# Editing a minibinder against a Prevotella DUF4123 protein

The target was a DUF4123 domain-containing protein from Prevotella, possibly just one domain of it. Its site combined a helical face, a short stretch of strand and a loop, and the binder was a 64-residue, three-helix miniprotein.

Target sequence: MVMDILENQALLNGKDIWKEYHAFLREEKEGEQKNLEALLTPAKMKAHVAVAFREEDGEKYSDRLSPRSEARDIKLHFAIIADSKAQFLQRYRRFVQALKTGNDGWLVWNFPPLALEIRTFVTEFTPFDALTNLWVEEAHCGAFHAVFREPKPTF

Starting binder: MSREERIDLIAKILLEILGFDDPQDPFFDPQTFEEGREKFRKMSDDELDDLLQTSTEVLEEIEQ

Folding the sequences together gives this model.
């Protein structure tokens, strides 16, 4: 039912984060699409090489341009569901350790609904956000985010 | 134990659970400890005591 909807939405190094951690992509506010925007925003293009001569107006470029992408930073918002605060901490620990460890540090994400695969590493955590919300709101669902760097974007 | 001592201990235990307590870890950041303490200061005493008890139990389970 609800668990079926959350399966196969995000895989980390081949493992479904819902099955492994009861984790899923979740917007901070209903109606926002920040996760989708982060994933689908194309990388910036590197500046093309230009030559400017002091004695001439403007710039010159090669007749053939070879576009190259900058690395991109991808901020993703997650939530974890658990049946108790202790189970939440254990699932959260396992997910954080997976993000830190990866496969020799690398995090290959697959998002089947988007037909998207990205190769990243994590650069930022906000480890306490989920904990303060959970304990203050008496919920069994903690929300948090992390930032990933994709050094060679696919688009 | 004073309220501030509880807050400091909670932050230390949680960083250890999550693996952010080793100064040689590339993700080690003293600012993370300070950010945690600021967030916990907004909790009630009952919430802090529950968090301290829960985090202590989880750390003990991990170490077994």
């Amino acid at each position: 039912m609800v668990m079926d909807i959350l399966e196969n939405q995000a895989l980390l190094n081949g493992k479904d984060i819902w099955k492994e951690y009861h984790a899923f992509l979740r917007e901070e506010k209903e109606g926002e699409q920040k996760n989708l925007e982060a994933l689908l925003t194309p990388a910036k293009m590197k500046a093309h090489v230009a030559v400017a001569f002091r004695e001439e107006d403007g710039e010159k470029y090669s007749d053939r341009l070879s576009p190259r992408s900058e690395a991109r930073d991808i901020k993703l918002h997650f939530a974890i569901i658990a049946d108790s605060k202790a189970q939440f901490l254990q699932r959260y620990r396992r997910f954080v350790q997976a993000l830190k460890t990866g496969n020799d540090g690398w995090l290959v994400w697959n998002f089947p609904p988007l037909a998207l695969e990205i190769r990243t590493f994590v650069t930022e955590f906000t480890p306490f956000d989920a904990l303060t919300n959970l304990w203050v709101e008496e919920a069994h669902c903690g929300a948090f985010h992390a930032v990933f760097r994709e050094p060679k974007p696919t688009f | 134990m004073s309220r501030e001592e509880r807050i400091d201990l909670i932050a230390k235990i949680l960083l250890e659970i999550l693996g952010f307590d080793d100064p040689q870890d590339p993700f080690f950041d003293p600012q993370t400890f300070e950010e945690g303490r600021e967030k916990f200061r907004k909790m009630s005493d009952d919430e802090l005591d529950d968090l301290l008890q829960t985090s202590t139990e989880v750390l003990e389970e991990i170490e077994q």

All structures and binding effects here were computed, so experiments might show something different. Each mutant was built on the current lead, initially the starting binder. Residues numbered 85 and above belong to the target, and lower numbers to the binder.

## L14→V and D49→N

Predicted binding improved after L14→V and D49→N. In helix 1, L14 had rested against target L89, F128 and L131. The shorter valine let go of L89, while binder A11 picked up F128. Position 49, in helix 3, had no lasting target contact as either residue. The contacts did not clearly explain the gain, but both edits were carried forward.

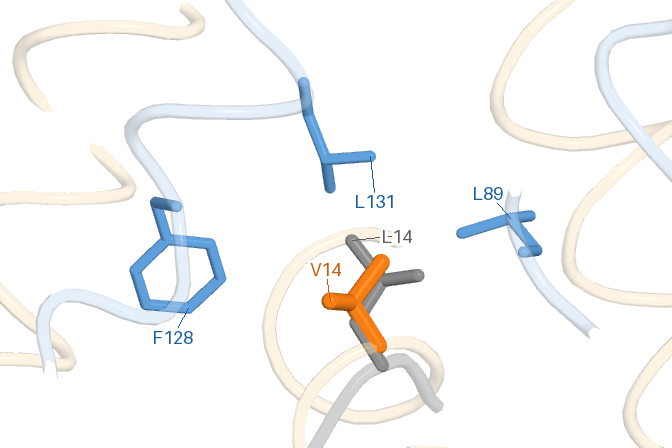
L14→V beside target L89, F128 and L131, with the old side chain gray, the new one orange and target residues blue. Each close-up shows one of several predicted models, with close polar atoms joined by dashes; only those that persist from model to model count as bonds in the text.

## D25→N and I62→Y

Modelled together, D25→N and I62→Y appeared to impair binding severely. Loop residue D25 had formed a salt bridge with target K100, and I62, near the end of helix 3, had leaned on R93. No reliable binding mode emerged. Losing the negative charge or adding a bulky ring could each have been responsible.

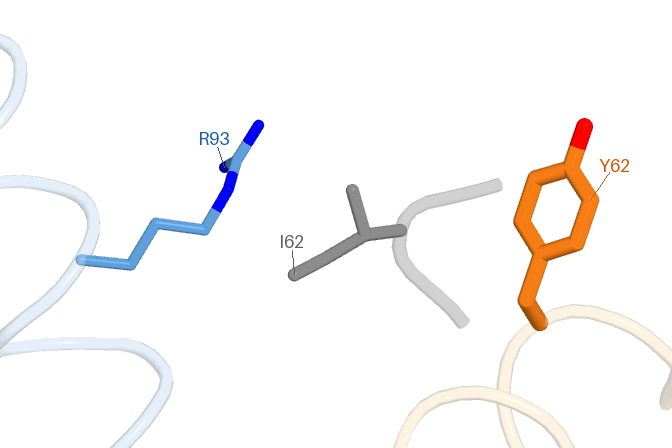
I62→Y near target R93, with the mutant overlaid on the earlier design's pose.

## D25→K and T54→V

With D25→K and T54→V, computed binding moved far below the current lead, and the complex became uncertain. Lysine would bring a like charge toward target K100. T54, in helix 3, had sat against target K85, A86 and W135, and valine kept its shape but removed its hydroxyl. Both replacements of D25 had dropped the acid, suggesting that the salt bridge mattered.

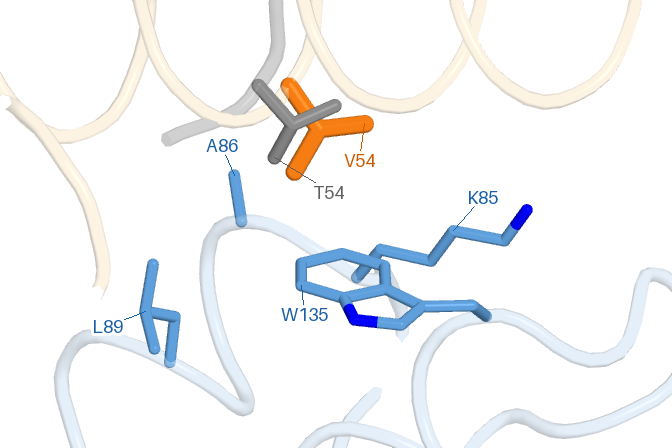
T54→V among target K85, A86, L89 and W135.

## L15→I and L51→F

Against a mutant carrying L15→I and L51→F, the current lead was predicted to be much the better binder. L15 in helix 1 had touched target F128, and L51 in helix 3 had touched W135. The mutant could not be placed reliably. Both edits stayed hydrophobic, so the trouble may have been shape, from earlier branching or a larger ring.

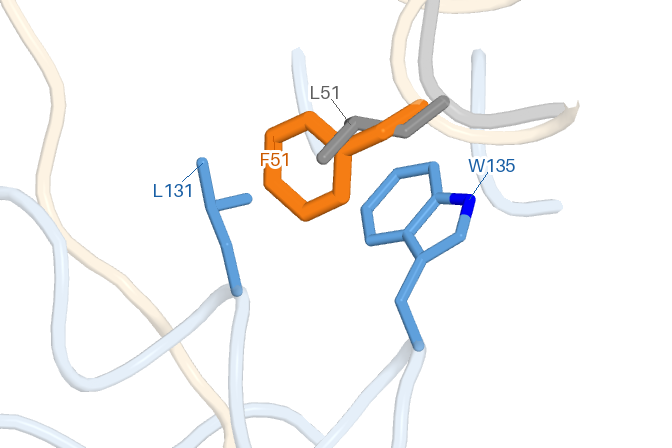
L51→F by target L131 and W135, superimposed on the earlier design's pose.

## F40→I and T54→F

F40→I with T54→F probably impaired binding badly, going by the prediction, and left no trustworthy pose. The F40 ring in helix 2 had covered target F128 and L131, a job isoleucine has less surface for. Phenylalanine at 54 may meanwhile have crowded target K85, A86 and W135.

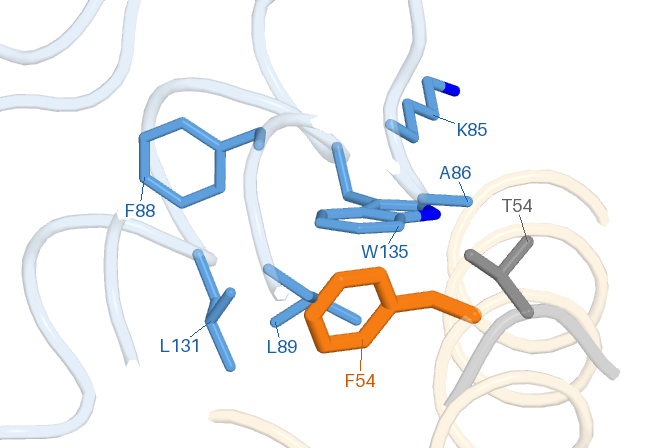
T54→F laid onto the earlier design's pose, near target K85, A86, L89 and W135.

## F27→E and V58→S

For F27→E and V58→S, the computed call was greatly weakened binding. Loop residue F27 had lain against target K100, V122 and F125, and V58 in helix 3 against A86, L89 and Q90. The new arrangement was unresolved, but both edits put polar groups where nonpolar surface had been, which likely cost hydrophobic burial.

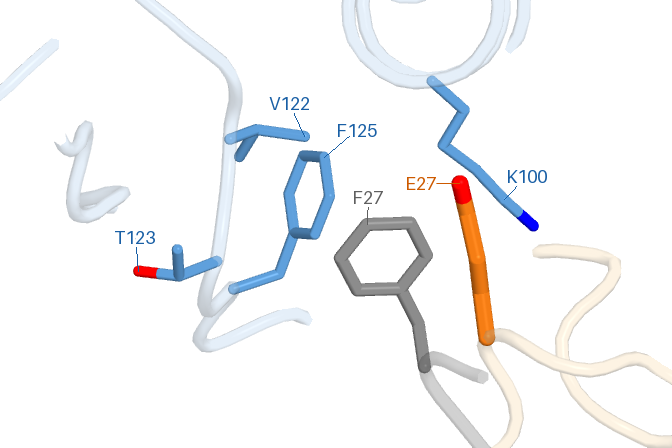
F27→E beside target K100, V122, T123 and F125.

## L15→P and M43→L

Predicted binding deteriorated sharply after L15→P and M43→L, with no dependable complex. Proline lacks a backbone NH and may have distorted helix 1 where L15 met target F128. M43, in the loop before helix 3, had reached target W135 and V136, and a branched leucine might have fitted there less well.

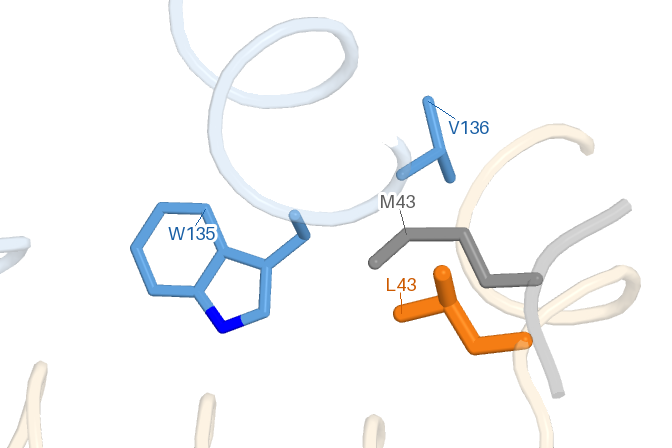
M43→L next to target W135 and V136.

## V14→I and M43→F

When V14→I and M43→F were modelled, they appeared to enhance binding. Isoleucine regained target L89 while keeping F128 and L131, and binder A11 lost its contact with F128. F43 kept target V136 but gave up methionine's contact with W135. Fuller packing at 14 was a plausible reason, although the ring at 43 could also have contributed. This mutant became the current lead.

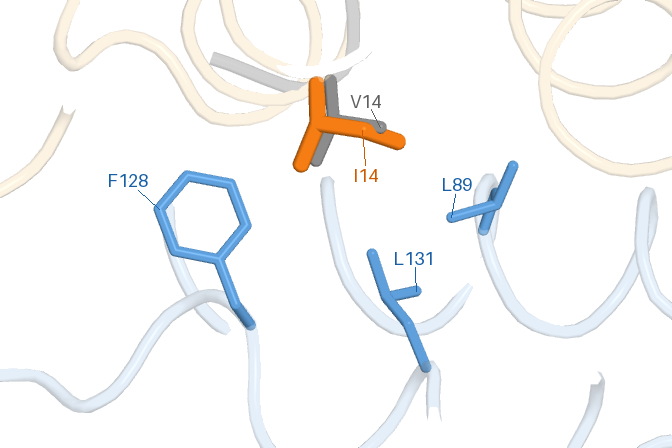
V14→I against target L89, F128 and L131.

## L18→V and F27→L

L18→V and F27→L sent computed binding steeply downward from the current lead. L18, in helix 1, had contacted target Y92, R93, V96 and P127, with a backbone hydrogen bond to Q97. Valine kept only Y92 and V96. L27 held on to target K100, V122 and T123 but lost F125.

Binder A11 gained F128 and L15 gained P127, apparently without making up the difference. Both smaller side chains seemed to leave the site underfilled.

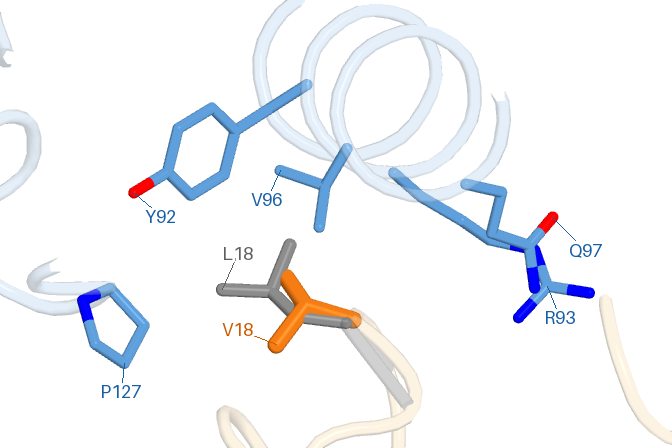
L18→V with target Y92, R93, V96, Q97 and P127.

## L15→A and E35→A

With L15→A and E35→A in place, the current lead was expected to remain by far the better binder. L15 had pressed on target F128, which E35 in helix 2 only grazed, and neither alanine made a steady contact.

Binder K39 traded F128 for T132, L18 lost P127, E47 lost V136, and F43 gained W135. Stripping cover from the F128 ring was a likely cause.

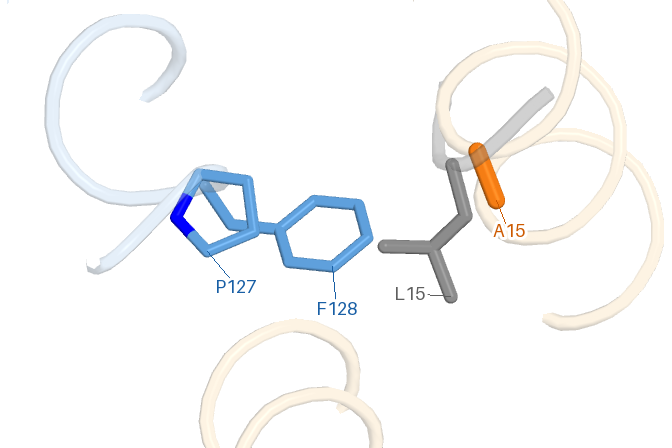
L15→A near target P127 and F128.

## L51→H and V58→L

L51→H plus V58→L probably impaired binding heavily, as modelled, and gave no convincing pose. L51 had sat against target L131 and W135, a greasy surface less suited to polar histidine. V58 had met target A86 and L89. Since neither serine nor leucine had fared well at 58, valine's compact nonpolar shape may have mattered.

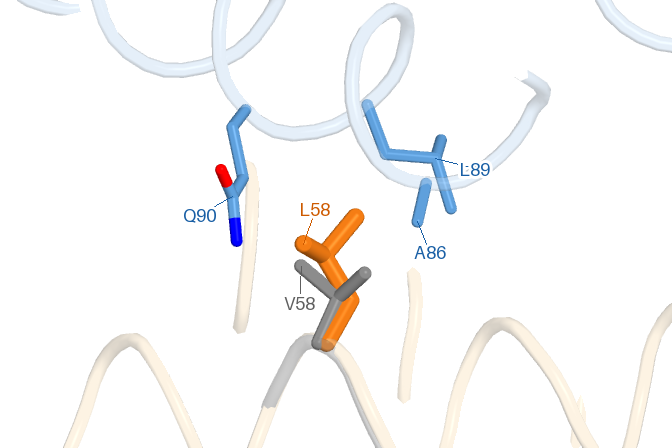
V58→L by target A86, L89 and Q90, overlaid on the earlier design's pose.

## T32→S and S55→Y

The prediction for T32→S and S55→Y was much weaker binding than the current lead, with the placement unclear. T32 in helix 2 had touched target P127 and F128, and serine lacks its methyl group. S55 in helix 3 had only brushed target L89, where there may have been no room for tyrosine.

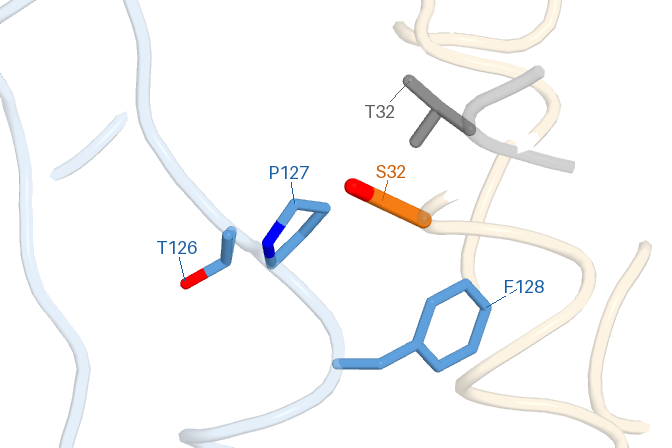
T32→S beside target T126, P127 and F128.

## D50→E and S55→A

Modelled binding deteriorated after D50→E and S55→A. D50, in helix 3, had paired with target K85 and rested on W135. Glutamate kept the salt bridge and lay along K85 but left W135, which binder F43 now touched. A55 skimmed target L89 just as serine had. The longer acid may have fitted less well, though the two edits were not separated.

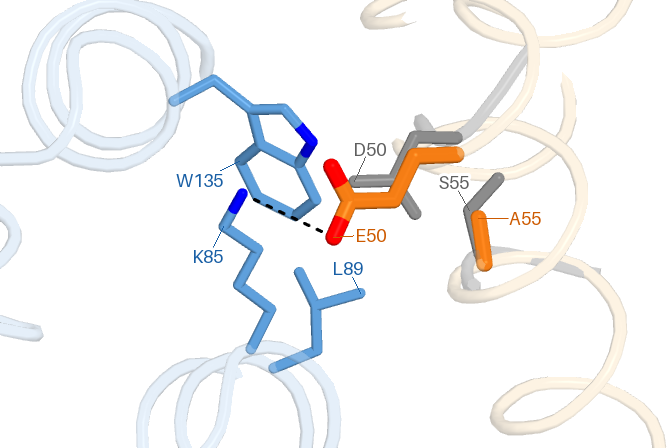
D50→E and S55→A with target K85, L89 and W135.

## L18→Y and F43→L

In the model, L18→Y and F43→L appeared to impair binding greatly, and no pose was well supported. Tyrosine may have been too large or polar for leucine's place among target Y92, R93, V96 and P127, where valine had seemed too small. Leucine at 43 removed the ring that had met target V136.

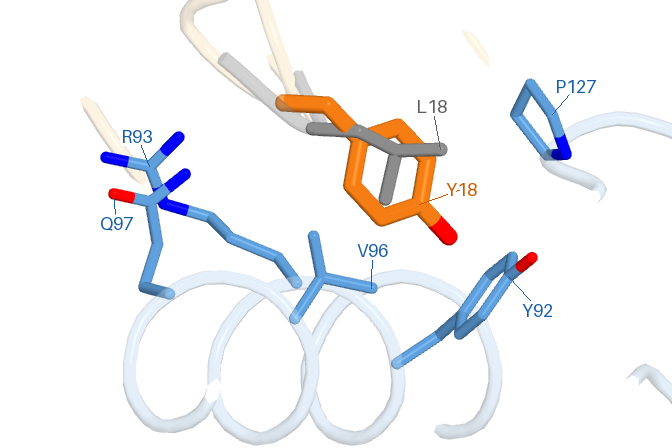
L18→Y near target Y92, R93, V96, Q97 and P127, superimposed on the earlier design's pose.

## F43→I and D50→E

After F43→I and D50→E, predicted binding moved far downward and the complex lost definition. The edits disturbed the contact with target V136 and the acid beside K85 and W135. D50→E had cost less when paired with S55→A, hinting that isoleucine, perhaps like leucine, was a poor fit at 43.

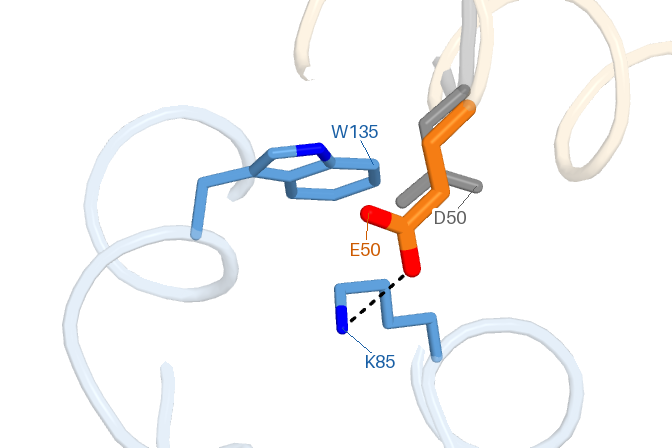
D50→E beside target K85 and W135.

## G36→V and T54→W

Given G36→V and T54→W, the current lead was predicted to bind far better than the mutant, whose position was uncertain. G36 in helix 2 had lightly touched target F128, so valine may have intruded there. Tryptophan added great bulk by target K85, A86 and W135, although size could not explain the earlier mutant with valine at 54.

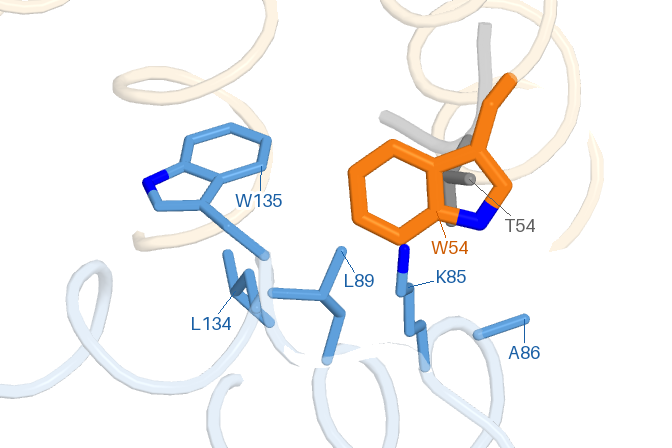
T54→W among target K85, A86, L89, L134 and W135.

## I14→A and F20→V

I14→A with F20→V probably impaired binding severely, according to a prediction that yielded no reliable pose. I14 had spanned target L89, F128 and L131, while loop residue F20 had lain across V96, K100 and F125. Shrinking both likely removed hydrophobic contact from separate parts of the site.

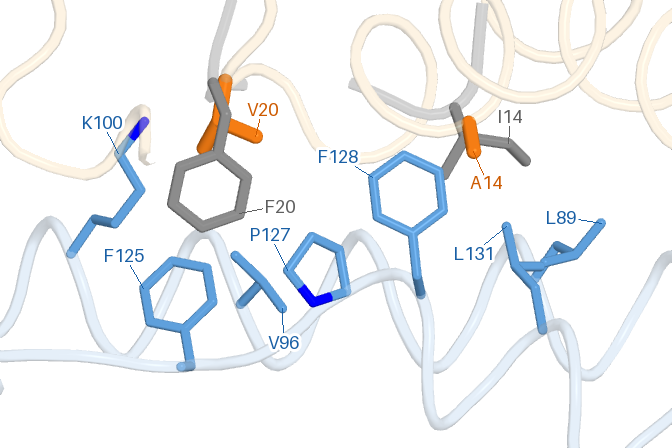
I14→A and F20→V with target L89, V96, K100, F125, F128 and L131.

## What the predictions favored for this target

The best design was the mutant made with V14→I and M43→F, which differed from the start by L14→I, M43→F and D49→N. It was predicted to bind far better than the starting binder, with a confidently modelled interface.

Final binder: MSREERIDLIAKIILEILGFDDPQDPFFDPQTFEEGREKFRKFSDDELNDLLQTSTEVLEEIEQ

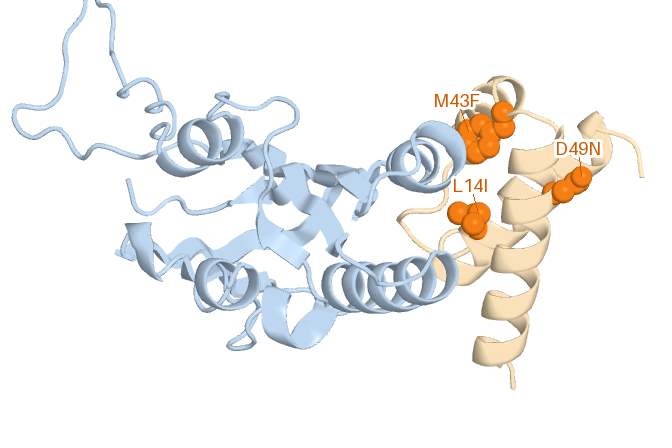
The final complex, with the target pale blue, the binder pale orange and side chains that differ from the start as orange spheres.

Every mutant carried paired edits, so preferences at single positions remained inferences. The predictions favored close hydrophobic cover of target L89, F128 and L131, shared among binder I14, L15 and F40, with T32 beside P127. They favored leucine at 18 against Y92 and V96, and phenylalanines at 20 and 27 near F125 and K100.

Along helix 3, the preferred set was L51 on target W135, a small T54 and a compact V58, with the nearby loop's F43 on V136. Around these, binder D25, K39 and D50 paired with target K100, D129 and K85. The predictions argued against removing the acid at 25 or lengthening the one at 50, shrinking L15, L18, F20, F27 or F40, making 27, 51 or 58 polar, branched aliphatics at 43, proline in helix 1, and large rings at 18, 54 or 55.